Biochemist: What surface does this nanobody cover on its target, a DUF3261 domain-containing protein from Shewanella? Both chains are numbered sequentially, with no antibody scheme.

Target: MRSIVCLLLLGIISGCQSSHRWQQTCVPLAATANYCLAPLPWQQHVTPLPADIAQQVRFEHNGKAQELLLQLQFAPENEIMVGLAPLGQSLFTLSFDGNTLNSEHSVLLASNFRGDYLMAVQQLVYWPAAMVQQAIPEANIRDFRCQQGYCRELTLNGKMLASIHYEQTPGWQSPVAVELPDANLRLTIKPM

Starting nanobody: QVQLQESGGGLVMTGGSLRLSCAVSGRTFGILAMAWFRQAPGKEREFVSGMLWILGITYSADSVKDRFTISRDKTKNTVYLQMNSLKPEDTAVYYCAASKPGNLDFIYNPSDYAYWGQGTQVTVSS

The two are predicted to dock like this:
């Protein structure tokens, strides 16, 4: 409840205090911690501008599996993410300039579609650890080598909020597995 | 801004083939799809074939899907329409178009396309 109210605060000052900024998009990752979208790393000169990429994403949520195709385009000032059903129907468009998220989606999507949450997951996977840490100050982020590739873990008070496995060197070209236990959500991301 | 230039139109006999080209220049950021549309005299502009710019998935209208193929040469930044088994009803001005973000029916709907070429005439004679 509180996280949705904070995400919708345009000029309303109520219950959304110093842990986030007005007009900044935040999503809950825990009852007591929101992830507030970070800027684009290439705007901050932390990473080079990525090449445009296509991805196949498979979601598992509450025993149901769904597949999504993503078309990602990057510019110095903006990122555009287009999601499509496997048969090619355009489902949503997200545009993020490092500060403001614009989200449009088809009436064919469920009314509870969360483009802000999808953008947050992208940042958890692809943004540098320092930027992710600033986006959710209450949590701890660790990057480390695991048995088969590389791992990123996000914890709060010893509880796992996110577990990310990169099959190769972390980056846009690695297949990735993501687990969000509190959301009962698993994703696999495969570059196309 | 992206700029589109068609070529390859002309006169062809029924049963013949043509290959249309669309040269793409300028900034392609924000282009979601490229498509070919056509317009016969007195008719509305209609979708022929399209492709998603990064994903490469293609779509074609039912009337042409077994005869026309859209493709892309990334090295030449060119989109093609290979048209085989041409019929008199394929006679039209063919337009290359590029879509913009923010529209959910973009592949089939002409109003989802912000950039258009000048068009190239295809005439199929009996």
């Amino acid at each position: 409840m509180r996280s949705i109210v904070c995400l919708l605060l345009l000029g309303i000052i109520s219950g959304c205090q110093s842990s986030h900024r007005w007009q900044q998009t935040c999503v809950p990752l825990a009852a007591t911690a929101n992830y507030c979208l970070a800027p684009l790393p290439w705007q901050q000169h932390v990473t080079p501008l990525p090449a445009d990429i296509a991805q196949q994403v498979r979601f598992e949520h509450n025993g149901k599996a769904q597949e999504l195709l993503l078309q990602l385009q990057f510019a110095p000032e903006n990122e555009i993410m287009v999601g499509l059903a496997p048969l090619g129907q355009s489902l949503f468009t997200l545009s993020f300039d490092g500060n403001t998220l614009n989200s449009e989606h088809s009436v064919l999507l469920a009314s509870n579609f969360r483009g802000d949450y999808l953008m947050a997951v992208q940042q958890l996977v692809y943004w540098p650890a320092a930027m992710v840490q600033q986006a959710i100050p209450e949590a701890n982020i660790r990057d480390f080598r695991c048995q088969q590739g590389y791992c990123r873990e996000l914890t709060l008070n010893g509880k796992m909020l996110a577990s990310i496995h990169y099959e190769q060197t972390p980056g846009w070209q690695s297949p990735v597995a993501v687990e969000l236990p509190d959301a009962n959500l698993r994703l696999t991301i495969k570059p196309m | 801004q992206v700029q589109l230039q068609e070529s390859g139109g002309g006169l062809v006999m029924t049963g013949g083939s043509l290959r249309l080209s669309c040269a793409v220049s300028g900034r392609t950021f924000g282009i979601l799809a490229m498509a070919w549309f056509r317009q016969a005299p007195g008719k509305e502009r209609e979708f022929v074939s399209g492709m998603l710019w990064i994903l490469g998935i293609t779509y074609s209208a039912d009337s042409v899907k077994d005869r026309f193929t859209i493709s892309r040469d990334k090295t030449k930044n060119t989109v093609y329409l290979q048209m085989n088994s041409l019929k008199p009803e394929d006679t039209a001005v063919y337009y290359c178009a590029a879509s913009k973000p923010g529209n959910l029916d973009f592949i089939y709907n002409p109003s989802d396309y912000a950039y258009w070429g000048q068009g190239t005439q295809v005439t199929v004679s009996s």

Structural biologist: It covers a run of strands and adjoining loops, where the target's polar Q71 and Q73 lie near its hydrophobic I80, V82 and L84. All three CDRs take part. Every structure and binding outcome here is computed rather than measured. Each variant is compared with the working design, the best so far.

Biochemist: In CDR1, R27 forms a salt bridge with target E77. How do you rate R27D?

Structural biologist: Neutral, by the prediction, so it is not kept. D27 has no stable contact with the target. The salt bridge apparently adds little, as is common for charge pairs exposed to water.

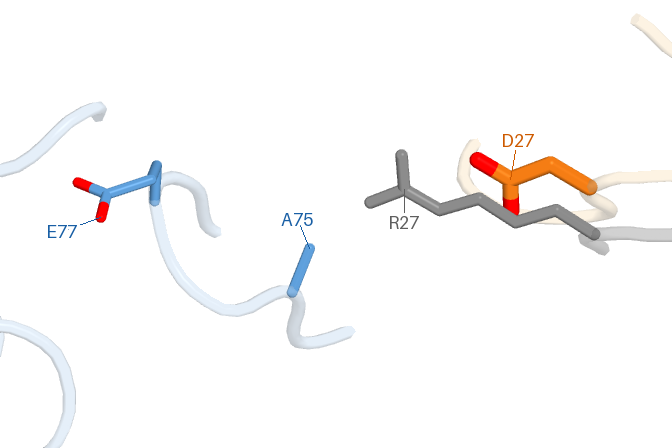
R27D near target A75 and E77, with the old side chain gray, the new one orange and target residues blue. Throughout, dashed lines are the polar contacts of just the one model drawn; the text goes by what most predictions agree on, which may be fewer bonds.

Biochemist: Is I31V/I54E/G102F tolerated? CDR1's I31 has a backbone hydrogen bond to target Q73. CDR2's I54 has one to target Q71 and rests against D52, I53, A54, Q71 and Q73. CDR3's G102 grazes target T93 and E104.

Structural biologist: No, predicted affinity falls sharply, and no reliable bound arrangement emerges. A glutamate beside target D52 could be repelled, but the three changes cannot be separated.

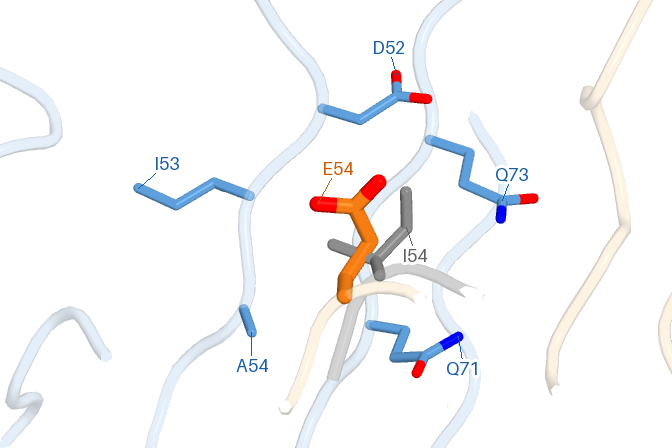
I54E with target D52, I53, A54, Q71 and Q73.

Biochemist: L52 in CDR2 leans on target L84. Would L52Q mature affinity?

Structural biologist: No, it severely erodes predicted affinity. Q52 only brushes target Q71, L84 and G88, and two hydrogen bonds disappear: binder L32 to target Q71, and binder Y59 to target G88. Losing the leucine pairing may unsettle the surrounding interface.

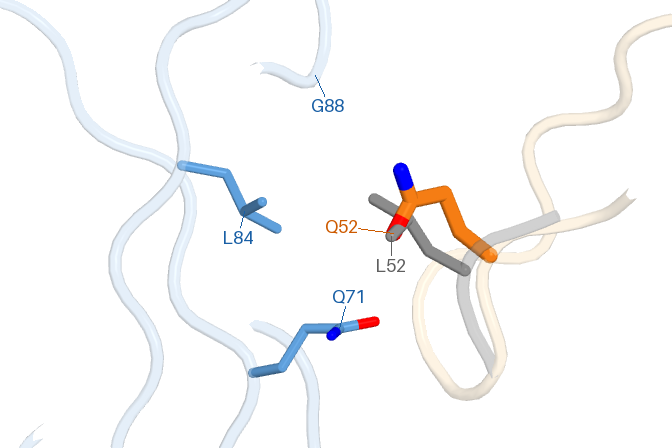
L52Q with target Q71, L84 and G88.

Biochemist: That Y59, also in CDR2, covers target L87 and G88 and bonds to the G88 backbone. Could Y59I boost binding?

Structural biologist: No, binding is expected to weaken. I59 keeps just a glancing contact with target L87. Isoleucine lacks the ring and hydroxyl that probably let tyrosine engage this loop.

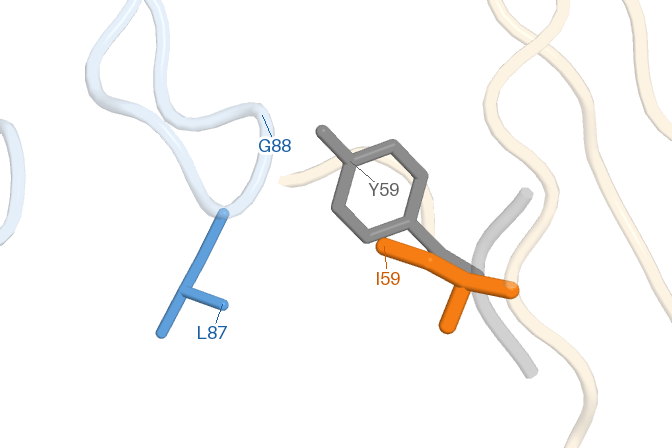
Y59I with target L87 and G88.

Biochemist: Back to binder I31 and its backbone bond to target Q73. Rate I31N on its own.

Structural biologist: Very harmful, according to the prediction, with no dependable placement of the nanobody. A backbone bond doesn't explain a side-chain preference, though isoleucine may help hold CDR1 in shape.

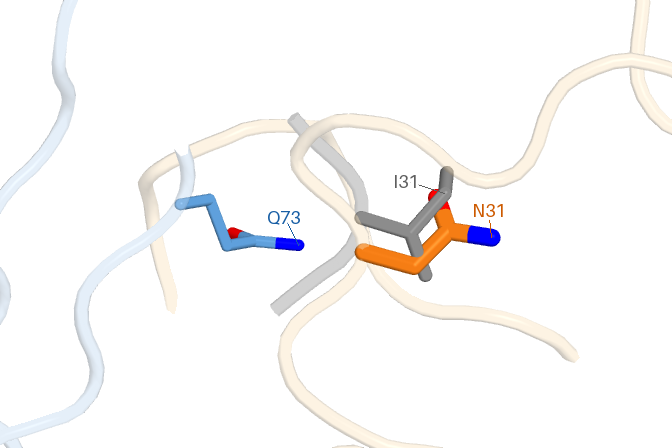
I31N with target Q73.

Biochemist: Is F29S/G102L/L104Y tolerated? CDR1's F29 lies against target Q73, F74, A75, N78 and I80. In CDR3, G102 skims target T93 and E104, while L104 meets target S90, F92, H105 and S106.

Structural biologist: Yes, predicted affinity is about unchanged, and the working design stays. S29 disengages and L102 grazes target E104. Y104 gains a backbone bond to target S90 and contacts L91, F92, E104, H105 and S106. Binder L32, L55 and F106 also pick up target I80, L70 and V82, respectively. These gains may offset losing the phenylalanine.

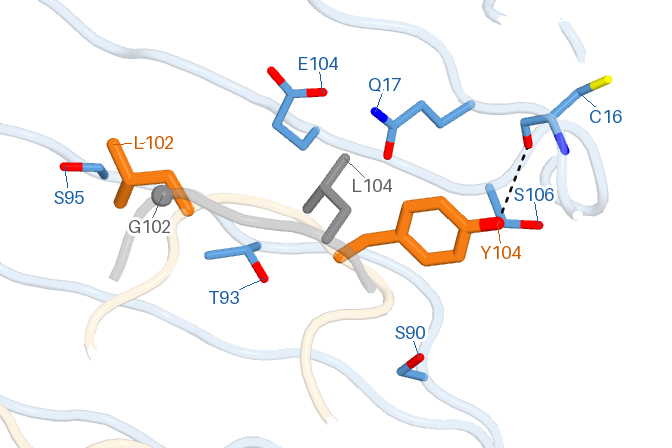
L104Y and G102L near target S90, T93, E104 and S106, with the old binder laid onto the new pose.

Biochemist: P101 in CDR3 lightly touches target T93. Would P101F count as affinity-maturing?

Structural biologist: No, modelled affinity drops steeply. F101 finds no lasting partner. Binder L32, G102 and N103 gain contacts with target Q73, Q71 and S90, respectively, but binder R27 loses its salt bridge, and L32 and Y59 lose their hydrogen bonds. The bulky ring seems to shift how the nanobody sits.

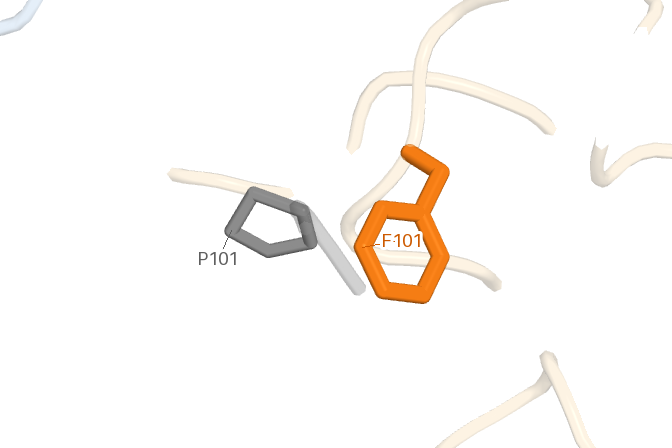
P101F, with the old binder laid onto the new pose and no target residue close enough to draw.

Biochemist: Binder I54 sits among target D52, I53, A54, Q71 and Q73. Could I54V strengthen binding?

Structural biologist: Yes, predicted binding improves, and this becomes the working design. V54 keeps the same neighbors and the backbone bond to target Q71, so the contacts don't explain the gain. Perhaps the smaller branched side chain fits with less strain.

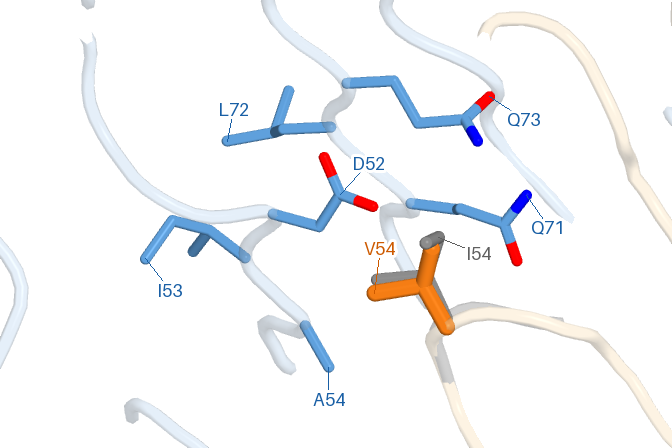
I54V near target D52, I53, A54, Q71 and Q73, with the old binder laid onto the new pose.

Biochemist: CDR1's G30 has a backbone bond to target Q73 in this design. How does G30R rate?

Structural biologist: Strongly harmful, the prediction says. R30 lies against target Q73 and I80 and hydrogen-bonds to N78. However, binder F29 loses target Q73 and F74, and binder R27 loses its salt bridge. Arginine appears to make its contacts by displacing its neighbors.

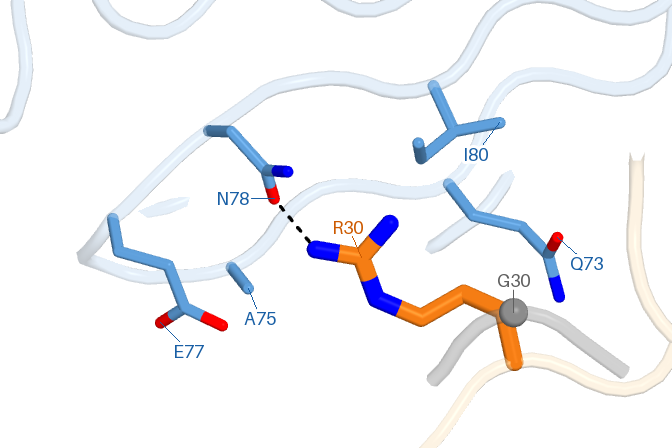
G30R with target Q73, A75, E77, N78 and I80.

Biochemist: Binder P101 now rests on target V82 and T93. Is P101A tolerated without loss of affinity?

Structural biologist: Yes, computed affinity stays about level, though the change is not adopted here. A101 just brushes target I80, V82 and T93. Binder T28 gains a backbone bond to target Q73, while binder I31 and L32 lose theirs to Q73 and Q71. A small residue seems easier to accommodate than phenylalanine.

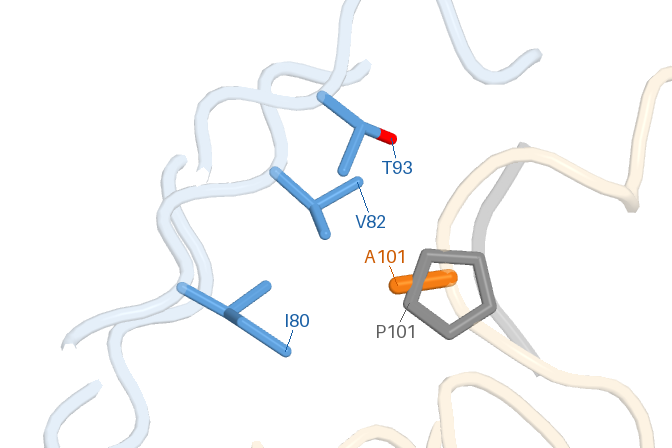
P101A with target I80, V82 and T93.

Biochemist: W53 in CDR2 only grazes target Q71 and Q73. Would W53H mature affinity?

Structural biologist: No, it erodes predicted affinity. H53 grazes the same pair, so the contacts offer no explanation. The larger ring may support the binder's own loops.

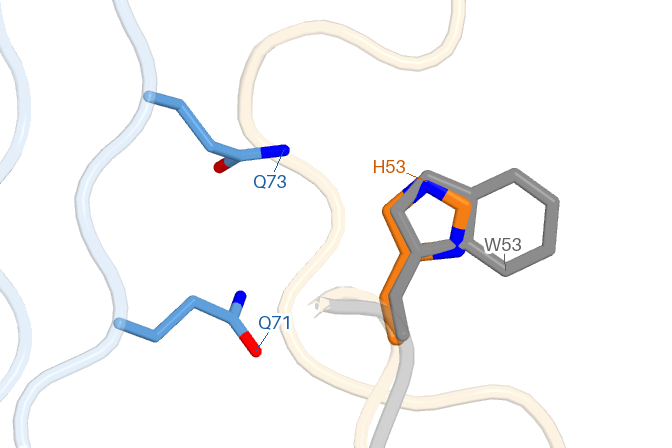
W53H with target Q71 and Q73.

Biochemist: CDR2's L55 contacts target A54, L69, L70, Q71 and M192. Could L55A boost binding?

Structural biologist: Yes, binding is predicted to improve, and L55A joins I54V in the working design. A55 retains target L69 and Q71 and makes a backbone bond to Q71, while binder I31 loses one to that residue. A methyl group may let the backbone settle better, outweighing the lost packing.

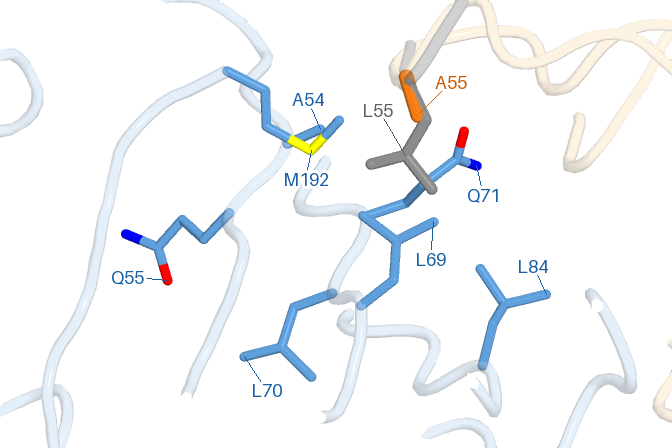
L55A with target A54, L69, L70, Q71 and M192.

Biochemist: Binder V54 still nestles among target D52, I53, A54, Q71 and Q73. Rate V54Y.

Structural biologist: Predicted to be very harmful. Y54 hydrogen-bonds to target D52 and keeps its backbone bond to Q71, but leaves I53 and A54. Binder F29 also loses target N78, and binder A55 loses target L69. The ring is probably too large for this spot.

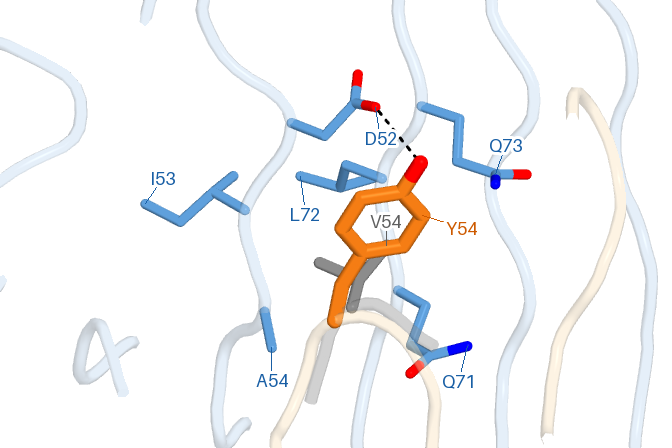
V54Y with target D52, I53, A54, Q71 and Q73.

Biochemist: Binder A55 touches target L69 and Q71, with that backbone bond to Q71. Is A55T tolerated?

Structural biologist: No, much of the predicted affinity is lost. T55 contacts only target A54, and both it and binder L32 lack their backbone bonds to target Q71. New bonds from binder I31 to target Q71, and from binder Y59 to target P86 and G88, don't compensate. Since the larger leucine fits, branching near the backbone or polarity is a likelier cause than size.

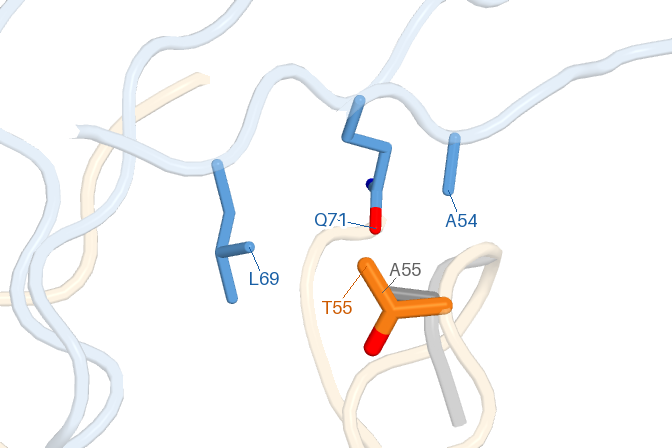
A55T with target A54, L69 and Q71.

Biochemist: Would I31L/L52R/I107N be affinity-maturing? Binder I31 has its backbone bond to target Q73, L52 leans on target L84, and CDR3's I107 has no regular target partner.

Structural biologist: No, predicted affinity declines. L31 makes its backbone bond to target Q71 instead. R52 keeps target L84 and bonds to the G88 backbone, while N107 stays unengaged. Binder I57 replaces Y59 against target G88, and binder A55 loses target L69. This variant alone cannot single out a cause.

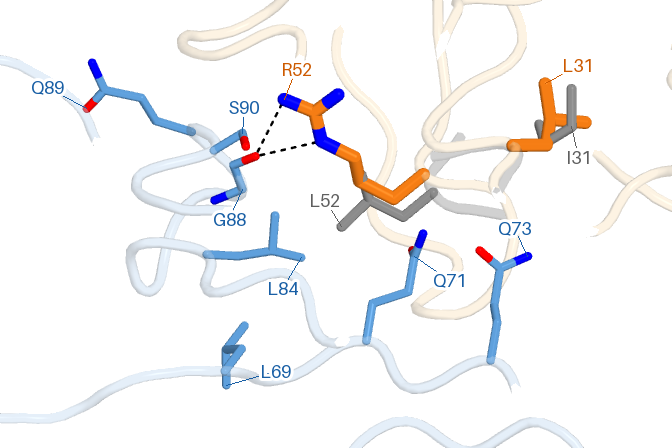
L52R and I31L with target Q71, Q73, L84 and G88.

Biochemist: Could L52R/P101A/I107N boost binding? In the working design, L52 touches target L84, and neither P101 nor I107 holds a stable target contact.

Structural biologist: Yes, stronger binding is expected, and all three changes are carried forward. R52 again meets target L84 and bonds to G88, with the same shifts at binder A55, I57 and Y59. A101 contacts target I80, binder G102 and L104 reach target Q17, and N107 remains unengaged.

Unlike glutamine, arginine may be long enough to preserve leucine's packing while reaching a backbone carbonyl. Still, no change earns the credit alone. The advantage over the previous variant could come from keeping I31, adding A101, or both.

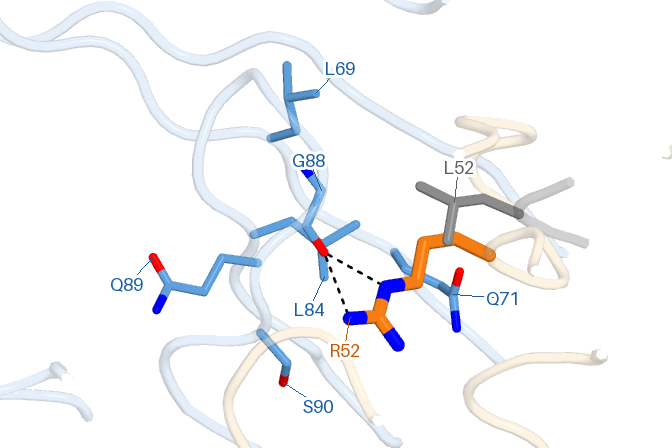
L52R with target L69, Q71, L84, G88, Q89 and S90.

Biochemist: Binder G30 still has its backbone bond to target Q73. How do you rate G30P?

Structural biologist: Severely harmful in the prediction, which yields no trustworthy complex. Proline removes the backbone NH and restricts the loop's shape. Taken with G30R, this suggests the position needs glycine's small size or flexibility.

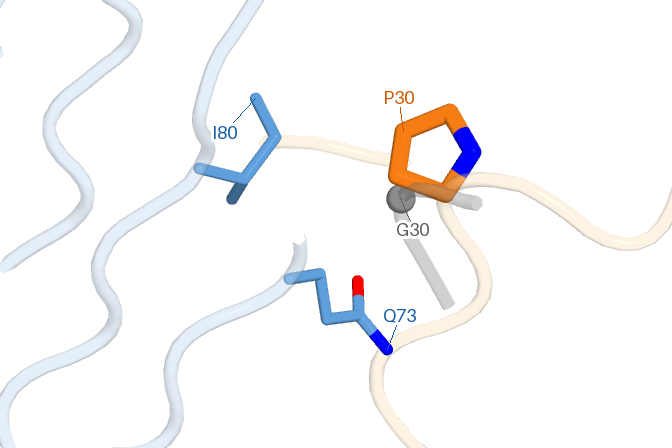
G30P with target Q73 and I80.

Biochemist: Which design comes out best overall?

Structural biologist: The one carrying L52R/I54V/L55A/P101A/I107N. It is predicted to bind far better than the starting nanobody, with a confidently modelled interface.

Its sequence: QVQLQESGGGLVMTGGSLRLSCAVSGRTFGILAMAWFRQAPGKEREFVSGMRWVAGITYSADSVKDRFTISRDKTKNTVYLQMNSLKPEDTAVYYCAASKAGNLDFNYNPSDYAYWGQGTQVTVSS

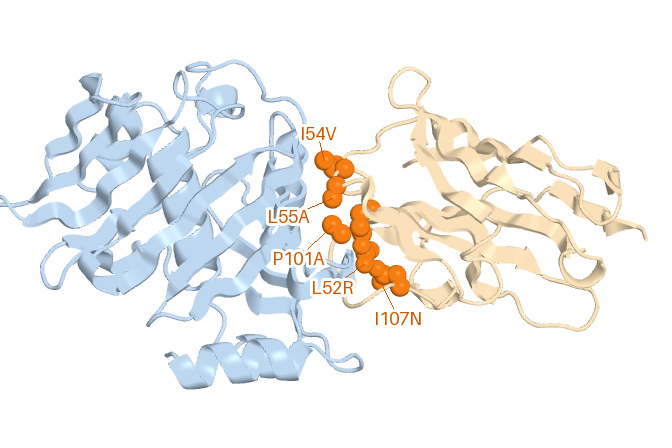
The whole final complex, with the target pale blue, the binder pale orange and side chains that differ from the start as orange spheres.

Biochemist: So what does this target want from a binder?

Structural biologist: The predictions favor backbone hydrogen bonds to its strands, surrounded by well-fitted side chains. Binder L32, V54 and A55 bond to target Q71, and binder G30 to target Q73. Binder F29 covers the patch around target F74 and I80. In CDR3, N103 and D105 bond to target S90, while L104 rests on target Q17, L91, H105 and S106.

On the binder, they favor glycine at 30, isoleucine at 31, tryptophan at 53, compact valine at 54 and alanine at 55. Tyrosine beats isoleucine at 59, at least in the starting design. Position 52 should reach target L84, through leucine or, in the combination kept here, arginine. Position 101 does best small, and the salt bridge from 27 looks dispensable.

They disfavor arginine or proline at 30, aromatic bulk at 54 or 101, and the neutral polar replacements tried at 31, 52 and 55. An extra side-chain hydrogen bond is not expected to help if making it dislodges the packing around it.